Engineer: The target is a Bacillus branched-chain amino acid ABC transporter substrate-binding protein, or one domain of it: MSLRDLDTVDFMGYDEDKKVAYLIIVDEEDWKDEEKHIDLLEEKINLYLGFIESEEVYERYPEVKGYNFVIKIYGKYRCTKWGKEFLEKVDEVLVEAGYGFQYVHKPFDEPEQTNNITD

The starting binder is a nanobody: QVQLVESGGGLVQPGGSLRLSCAASGFTFKFYIMNWVRQPPGKGLEWVSDISIIGSRTTYVDSVEGRFTIIRDNDKKMVYLQMTSLKTEDTAVYYCAKDLLRLLPRALDHEGQGTQVTVSS

Predicted starting complex, target first:
């Protein structure tokens, strides 16, 4: 699963106590081509929004009905100044629309999570 | 301040062609999906087309697919709509609009005055 896979949600996590569902993006791209990277992130985020807004998320994960949704990105590489600026605007737009947003830098050596995420 | 300035409209016969332009300023252009929307006489706004931030993906409303082409130039901060095989149903004021994300319902916020396209015999 990767940023270039626009057909699937990479991972789903949730916190039953807080009633929060996390839709996880795994971003393994380096930031050498910033414009292409931002384009891929935007398209992947839009894929996840479409999954929620079409209500397909409830067909796949009926347990998250009534939950708040957070889009969470695990970035393998440290983002650039332009990348950070873009992500800050994404956060503003998502929060205004009623979503949460998180971006976490997870360096190259960390294993990918394949199931629920609690942190 | 955000500015979107549309131009290139006019009167054209059915089957004719036009190229609309949109000049953008006041925002980081390459962060935004760009759209064309239109307002036919006596009707509300209708979404026409959008283009991703590097131009890698374009989408169109069914009624214009195969006839219209959306193009962007990030260096010049320009969006274009190349229209061919124009029909009387395409008569409208055309506006460009920006979105950061594709949230539903589609944001139809436009900033400019638009450009009139009239398709008539």
């Amino acid at each position: 699963m990767s940023l270039r896979d626009l057909d699937t949600v990479d991972f789903m996590g949730y916190d039953e106590d807080k009633k929060v569902a996390y839709l996880i993006i795994v971003d393994e791209e380096d930031w050498k081509d910033e414009e292409k990277h931002i384009d891929l992130l935007e398209e992947k985020i839009n894929l996840y929004l479409g999954f929620i807004e079409s209500e397909e998320v409830y067909e796949r994960y009926p347990e998250v009905k009534g939950y708040n949704f957070v889009i969470k990105i695990y970035g393998k590489y440290r983002c650039t100044k332009w990348g950070k600026e873009f992500l800050e605007k994404v956060d503003e737009v998502l929060v205004e629309a009623g979503y949460g947003f998180q971006y976490v830098h997870k360096p190259f050596d960390e294993p990918e999570q394949t199931n629920n995420i609690t942190d | 301040q955000v500015q979107l300035v549309e131009s290139g409209g006019g009167l054209v016969q059915p089957g004719g062609s036009l190229r609309l332009s949109c000049a953008a300023s006041g925002f980081t252009f390459k962060f935004y999906i760009m759209n064309w929307v239109r307002q036919p006489p006596g009707k509300g706004l209708e979404w026409v087309s959008d283009i991703s931030i590097i131009g890698s993906r374009t989408t169109y409303v069914d009624s214009v697919e195969g006839r219209f082409t959306i193009i962007r130039d990030n260096d010049k901060k320009m969006v274009y709509l190349q229209m061919t095989s124009l029909k009387t149903e395409d008569t409208a004021v055309y506006y460009c609009a920006k979105d950061l994300l594709r949230l539903l319902p589609r944001a139809l916020d436009h900033e400019g005055q638009g450009t009139q396209v009239t398709v008539s015999s």

Numbering each chain sequentially, where do they meet?

Analyst: All structures and binding outcomes here are computed predictions, not measurements. The site is mostly helical. Its acidic stretch, Glu35, Asp39, Glu42 and Glu43, meets binder Lys30, Ile53, Ile54, Ser56, Arg57 and Arg102. Binder Phe31 rests against target Ile38, Trp82 and Phe86. Binder Leu100, Leu101 and Leu103 cover a hydrophobic patch including Leu49, Val90, Val93 and Leu94, while binder Leu104 reaches target Glu53.

Engineer: Can you tell me whether I54R+L100A damages the interface?

Analyst: Yes, binding likely suffers greatly. Binder Ile54 lies against target Glu35, Lys36 and Asp39, and Leu100 against target Lys89, Val90 and Val93. The variant cannot be placed reliably. Alanine may leave hydrophobic surface uncovered, but either change could be responsible.

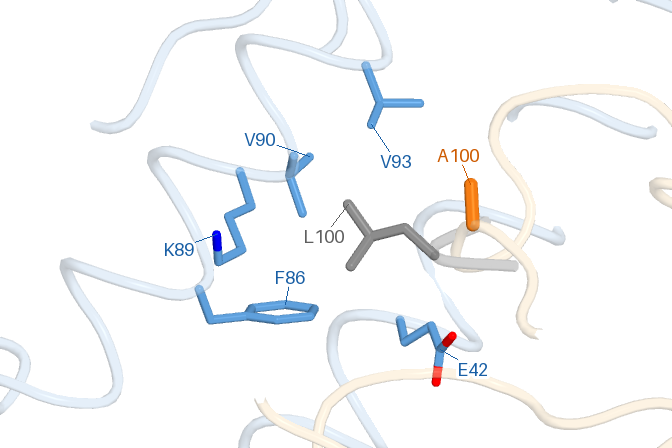
L100A is overlaid on the earlier pose near target Lys89, Val90 and Val93, with the old side chain gray, the new orange and target residues blue. In every panel, a dashed line is a polar contact in that particular model; the text follows the consensus of the predictions, so the two can differ.

Engineer: Good or bad for binding: I53W?

Analyst: Very bad, the prediction says. Binder Ile53 fits against target Ile38, Asp39 and Glu42, with a backbone hydrogen bond to Asp39. With tryptophan, no dependable binding arrangement emerges, perhaps because its rings are too bulky.

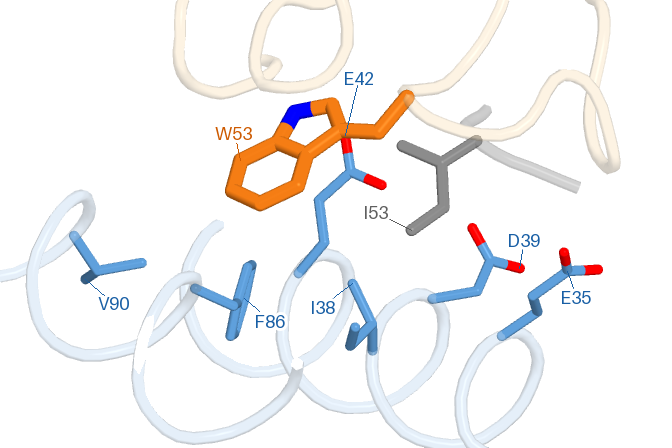
I53W is shown with target Ile38, Asp39, Glu42 and Phe86.

Engineer: Is I53F+R57K affinity-enhancing, affinity-reducing or affinity-neutral?

Analyst: Strongly affinity-reducing, as modelled. The variant replaces both that isoleucine and the arginine that forms a salt bridge with target Glu43, and its placement is uncertain. Lysine keeps the charge, so I suspect the aromatic ring, though the changes aren't separated.

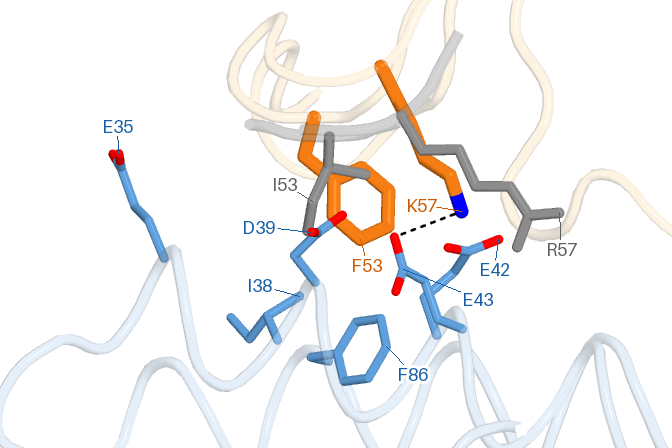
I53F+R57K is shown with target Ile38, Asp39, Glu42 and Glu43.

Engineer: How does K30H affect the thermodynamic favourability of binding?

Analyst: It is predicted to go up, making this the running best. Binder Lys30 touches target Glu35 and Trp82, forming a salt bridge with the glutamate. Histidine touches both too, with a hydrogen bond replacing the bridge. Its ring may suit the neighbouring tryptophan better than a flexible chain does.

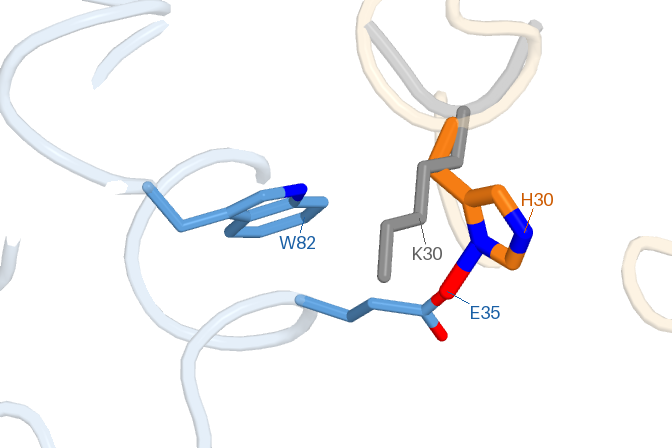
K30H is shown with target Glu35 and Trp82.

Engineer: Does adding I53L+L103R damage the interface?

Analyst: No, it likely benefits binding, and both changes join K30H in the running best. Binder Leu53 keeps the isoleucine's contacts and also reaches target Phe86, which binder Leu100 stops touching. Position 103 trades hydrophobic contact with target Leu49 and Ala97 for packing and a salt bridge with target Glu53. Either the altered branching or the charge pairing could explain the gain.

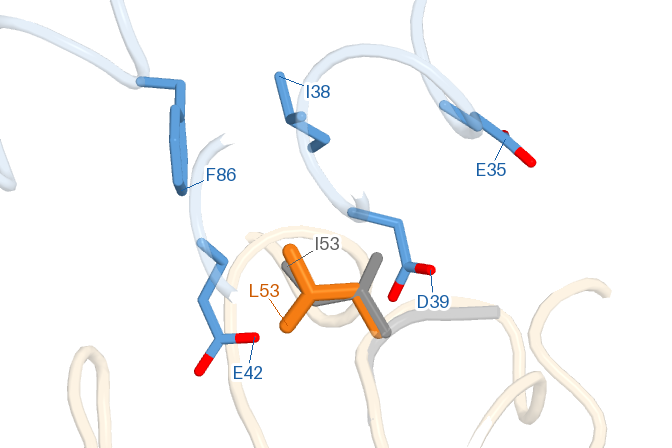
I53L is shown with target Ile38, Asp39, Glu42 and Phe86.

Engineer: Is R57N good or bad for binding?

Analyst: Bad, by prediction. Binder Asn57 still touches target Glu43, but a hydrogen bond replaces arginine's salt bridge. A neutral amide probably complements this acidic stretch less well than a positive charge.

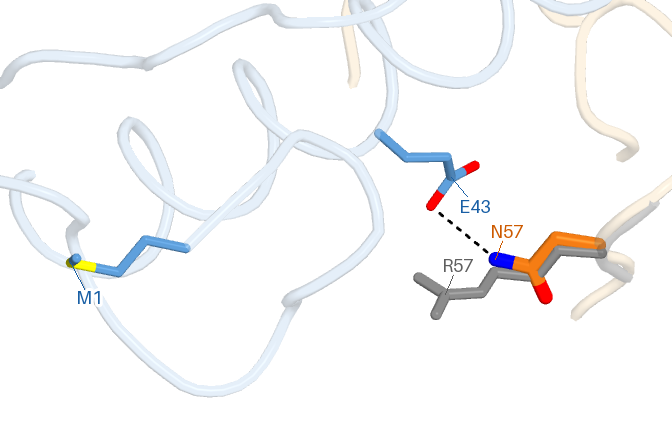
R57N is shown with target Met1 and Glu43.

Engineer: How would you categorise S52R+S56H for affinity?

Analyst: It is expected to be strongly affinity-reducing. Both binder serines hydrogen-bond to target Asp39. His56 keeps its bond, while Arg52 instead forms salt bridges with target Glu42 and Glu43. Meanwhile, binder His30 loses its bond to target Glu35, and Leu53 its contact with target Phe86. The added bulk may shift the binder enough to outweigh the new bridges.

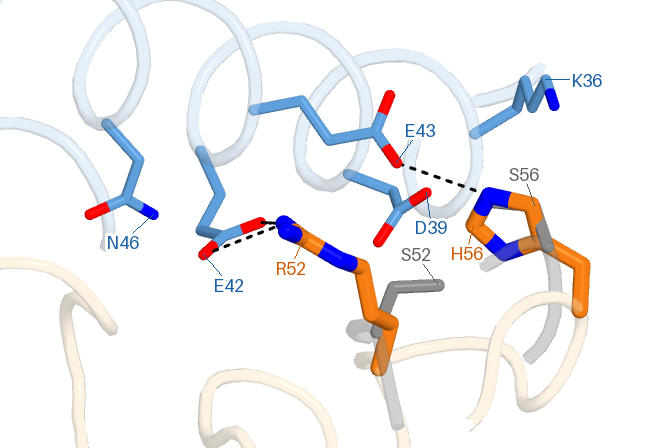
S52R+S56H is shown with target Asp39, Glu42 and Glu43.

Engineer: What happens to the favourability of binding with T28F+S56G?

Analyst: It goes down in the prediction. Binder Thr28 has no consistent partner in the running best, and phenylalanine reaches target Trp82. However, binder positions 52 and 56 both lose their hydrogen bonds to target Asp39, and Leu53 leaves target Phe86. Glycine may loosen that loop, but the blame can't be assigned to one change.

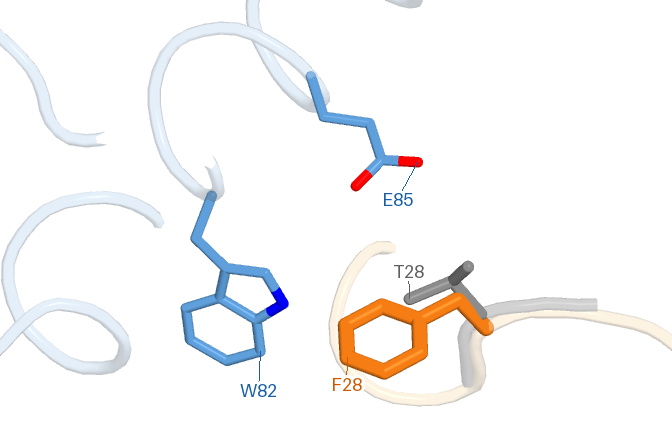
T28F is shown with target Trp82 and Glu85.

Engineer: Would R103D harm the interface?

Analyst: Yes, binding likely suffers. The salt bridge to target Glu53 disappears, and aspartate only grazes that helix. Binder Leu104 gains hydrophobic contacts but loses its backbone bond to Glu53, and binder Arg102 no longer rests against target Asn46. Repulsion between the acids may rearrange the loop.

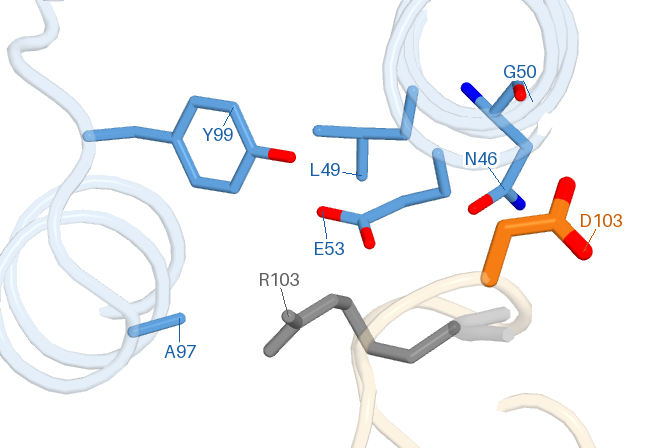
R103D is shown with target Asn46, Leu49, Gly50 and Glu53.

Engineer: Good or bad for binding: L53N?

Analyst: Bad, as computed. Leucine nestles against target Ile38, Asp39, Glu42 and Phe86, whereas asparagine only skims the first three. Binder His30 and Ser52 also lose their hydrogen bonds to the target. The two side chains are similar in size, so hydrophobic character appears to matter here too.

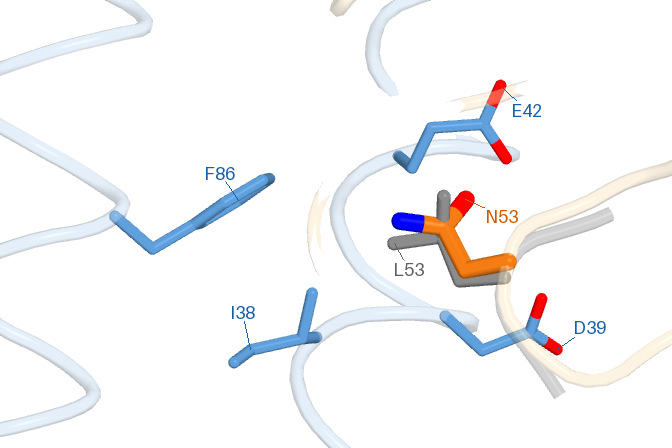
L53N is shown with target Ile38, Asp39, Glu42 and Phe86.

Engineer: Which affinity category does R103E fall into?

Analyst: Affinity-reducing, according to the prediction. Glutamate lies against target Asn46, Leu49 and Gly50 and makes a backbone bond to Asn46. Yet target Glu53 again loses both the salt bridge and its bond to binder Leu104. Both acids fare worse despite different packing, which suggests charge is the problem.

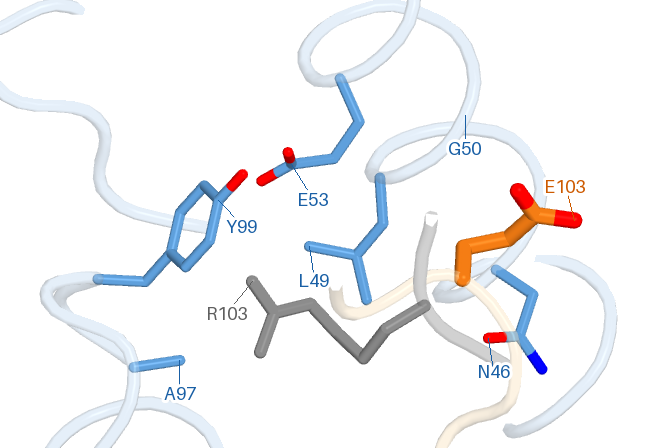
R103E is shown with target Asn46, Leu49, Gly50 and Glu53.

Engineer: How is the favourability of binding affected by S56Y?

Analyst: It is expected to fall. Binder Ser56 hydrogen-bonds to target Asp39, which tyrosine merely brushes. Tyrosine also has a hydroxyl, but its ring probably holds that group too far out to substitute.

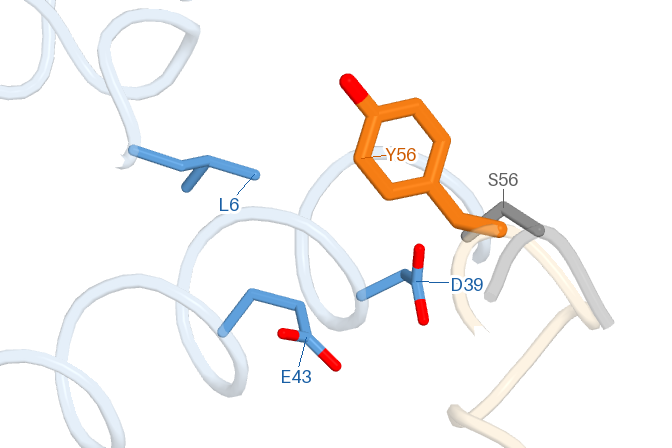
S56Y is shown with target Leu6, Asp39 and Glu43.

Engineer: Does L108F damage the interface?

Analyst: No, it likely helps binding, and it joins the running best. Neither residue at binder position 108 touches the target consistently, so direct contact doesn't explain this. Elsewhere, binder Leu100 gains a backbone bond to target Asn46 and contact with Phe86. Binder Tyr32 replaces Phe31 against target Lys89, and binder Leu101 leaves target Ile45. Phenylalanine may act indirectly by adjusting the loop's shape.

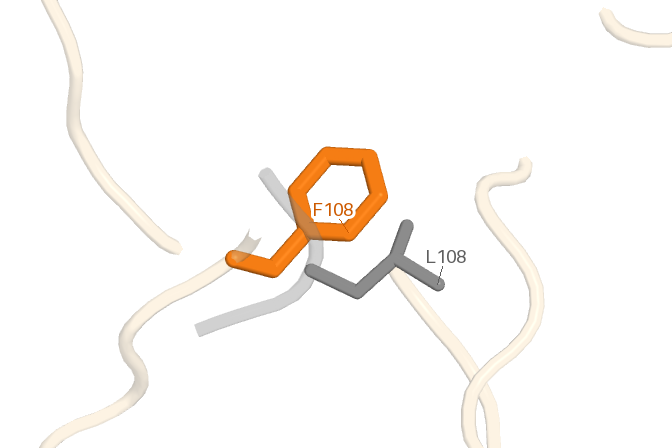
L108F is shown with no target residue near enough to draw.

Engineer: Is L101F good or bad for binding?

Analyst: Predicted to be bad. Binder Leu101 sits against target Leu49, Val93 and Leu94, and phenylalanine extends this to Glu42, Ile45, Asn46 and Val90. Binder Arg102 and Arg103 gain polar contacts, but Ile54 and Leu100 lose backbone bonds to target Asp39 and Asn46, respectively. The ring may touch more surface while disturbing the overall fit.

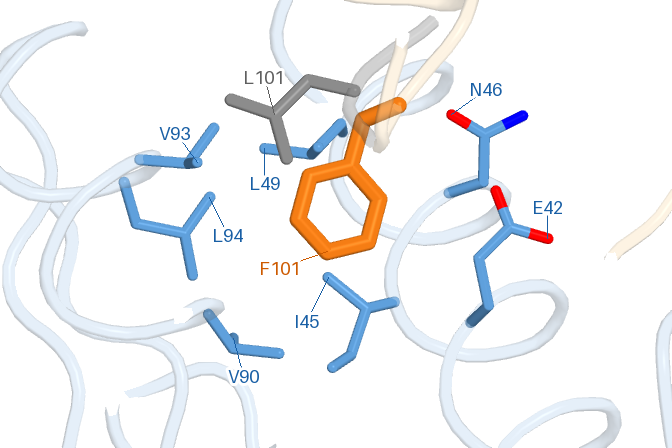
L101F is shown with target Ile45, Leu49, Val93 and Leu94.

Engineer: Categorise S52E: affinity-enhancing, affinity-reducing or affinity-neutral.

Analyst: Strongly affinity-reducing, as modelled. Serine's hydrogen bond to target Asp39 gives way to a negative charge beside Asp39, Glu42 and Glu43. Binder Ile54 and Leu100 also lose their backbone bonds to the target. Repulsion and crowding probably both contribute.

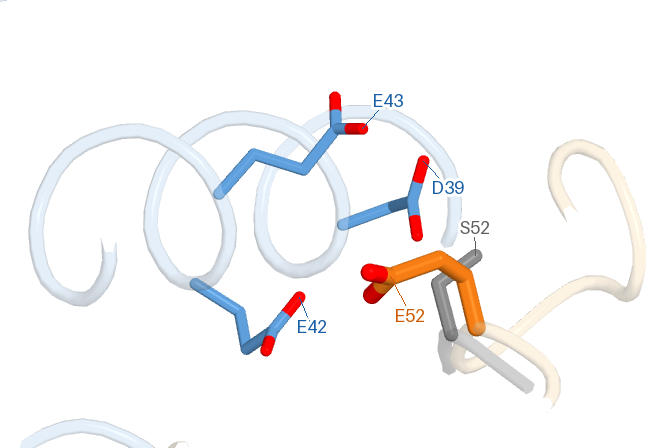
S52E is shown with target Asp39, Glu42 and Glu43.

Engineer: What does S52H do to the favourability of binding?

Analyst: It is predicted to drop sharply. Histidine hydrogen-bonds to target Glu42 instead of Asp39. Binder Ile54 loses its backbone bond to target Asp39, and binder Leu53 and Tyr32 part from target Phe86 and Lys89. Arginine, glutamate and histidine differ in charge but are all larger than serine, so limited room is a plausible shared cause, although arginine comes with a second change.

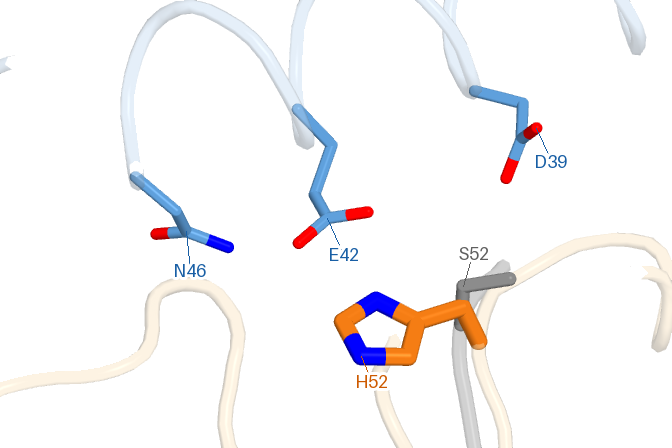
S52H is shown with target Asp39, Glu42 and Asn46.

Engineer: Which design is best overall?

Analyst: K30H+I53L+L103R+L108F, which has a confidently modelled interface and is predicted to bind far better than the start: QVQLVESGGGLVQPGGSLRLSCAASGFTFHFYIMNWVRQPPGKGLEWVSDISLIGSRTTYVDSVEGRFTIIRDNDKKMVYLQMTSLKTEDTAVYYCAKDLLRRLPRAFDHEGQGTQVTVSS

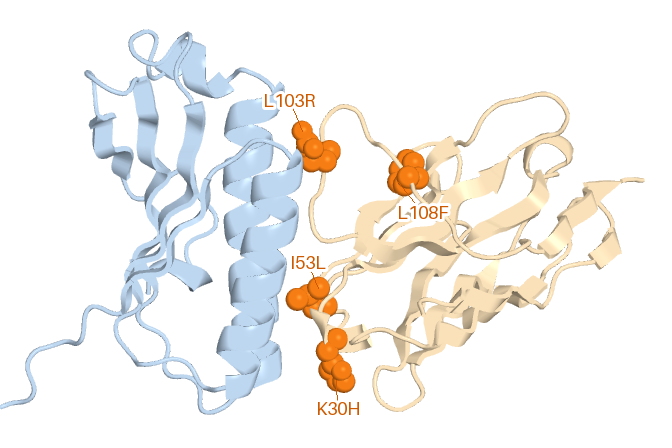
The whole complex is shown with the target pale blue, the binder pale orange and the K30H+I53L+L103R+L108F side chains as orange spheres.

Engineer: What does this target want from a binder?

Analyst: The predictions favour small hydrogen-bond donors, binder Ser52 and Ser56, at target Asp39, supported by the backbone of binder Leu53 and Ile54. Position 53 seems to need a medium aliphatic side chain. Positive charge suits the other acids, with binder Arg57 and Arg102 around target Glu42 and Glu43, and binder Arg103 at target Glu53.

They also favour binder His30 and Phe31 beside target Trp82, leucines at 100 and 101 on the hydrophobic patch, and Phe108 away from the interface. They disfavour larger residues at 52, tyrosine at 56, aromatics or asparagine at 53, asparagine at 57, phenylalanine at 101 and acids at 103. Extra contacts often fail to help predicted binding when they cost the hydrogen bonds to target Asp39.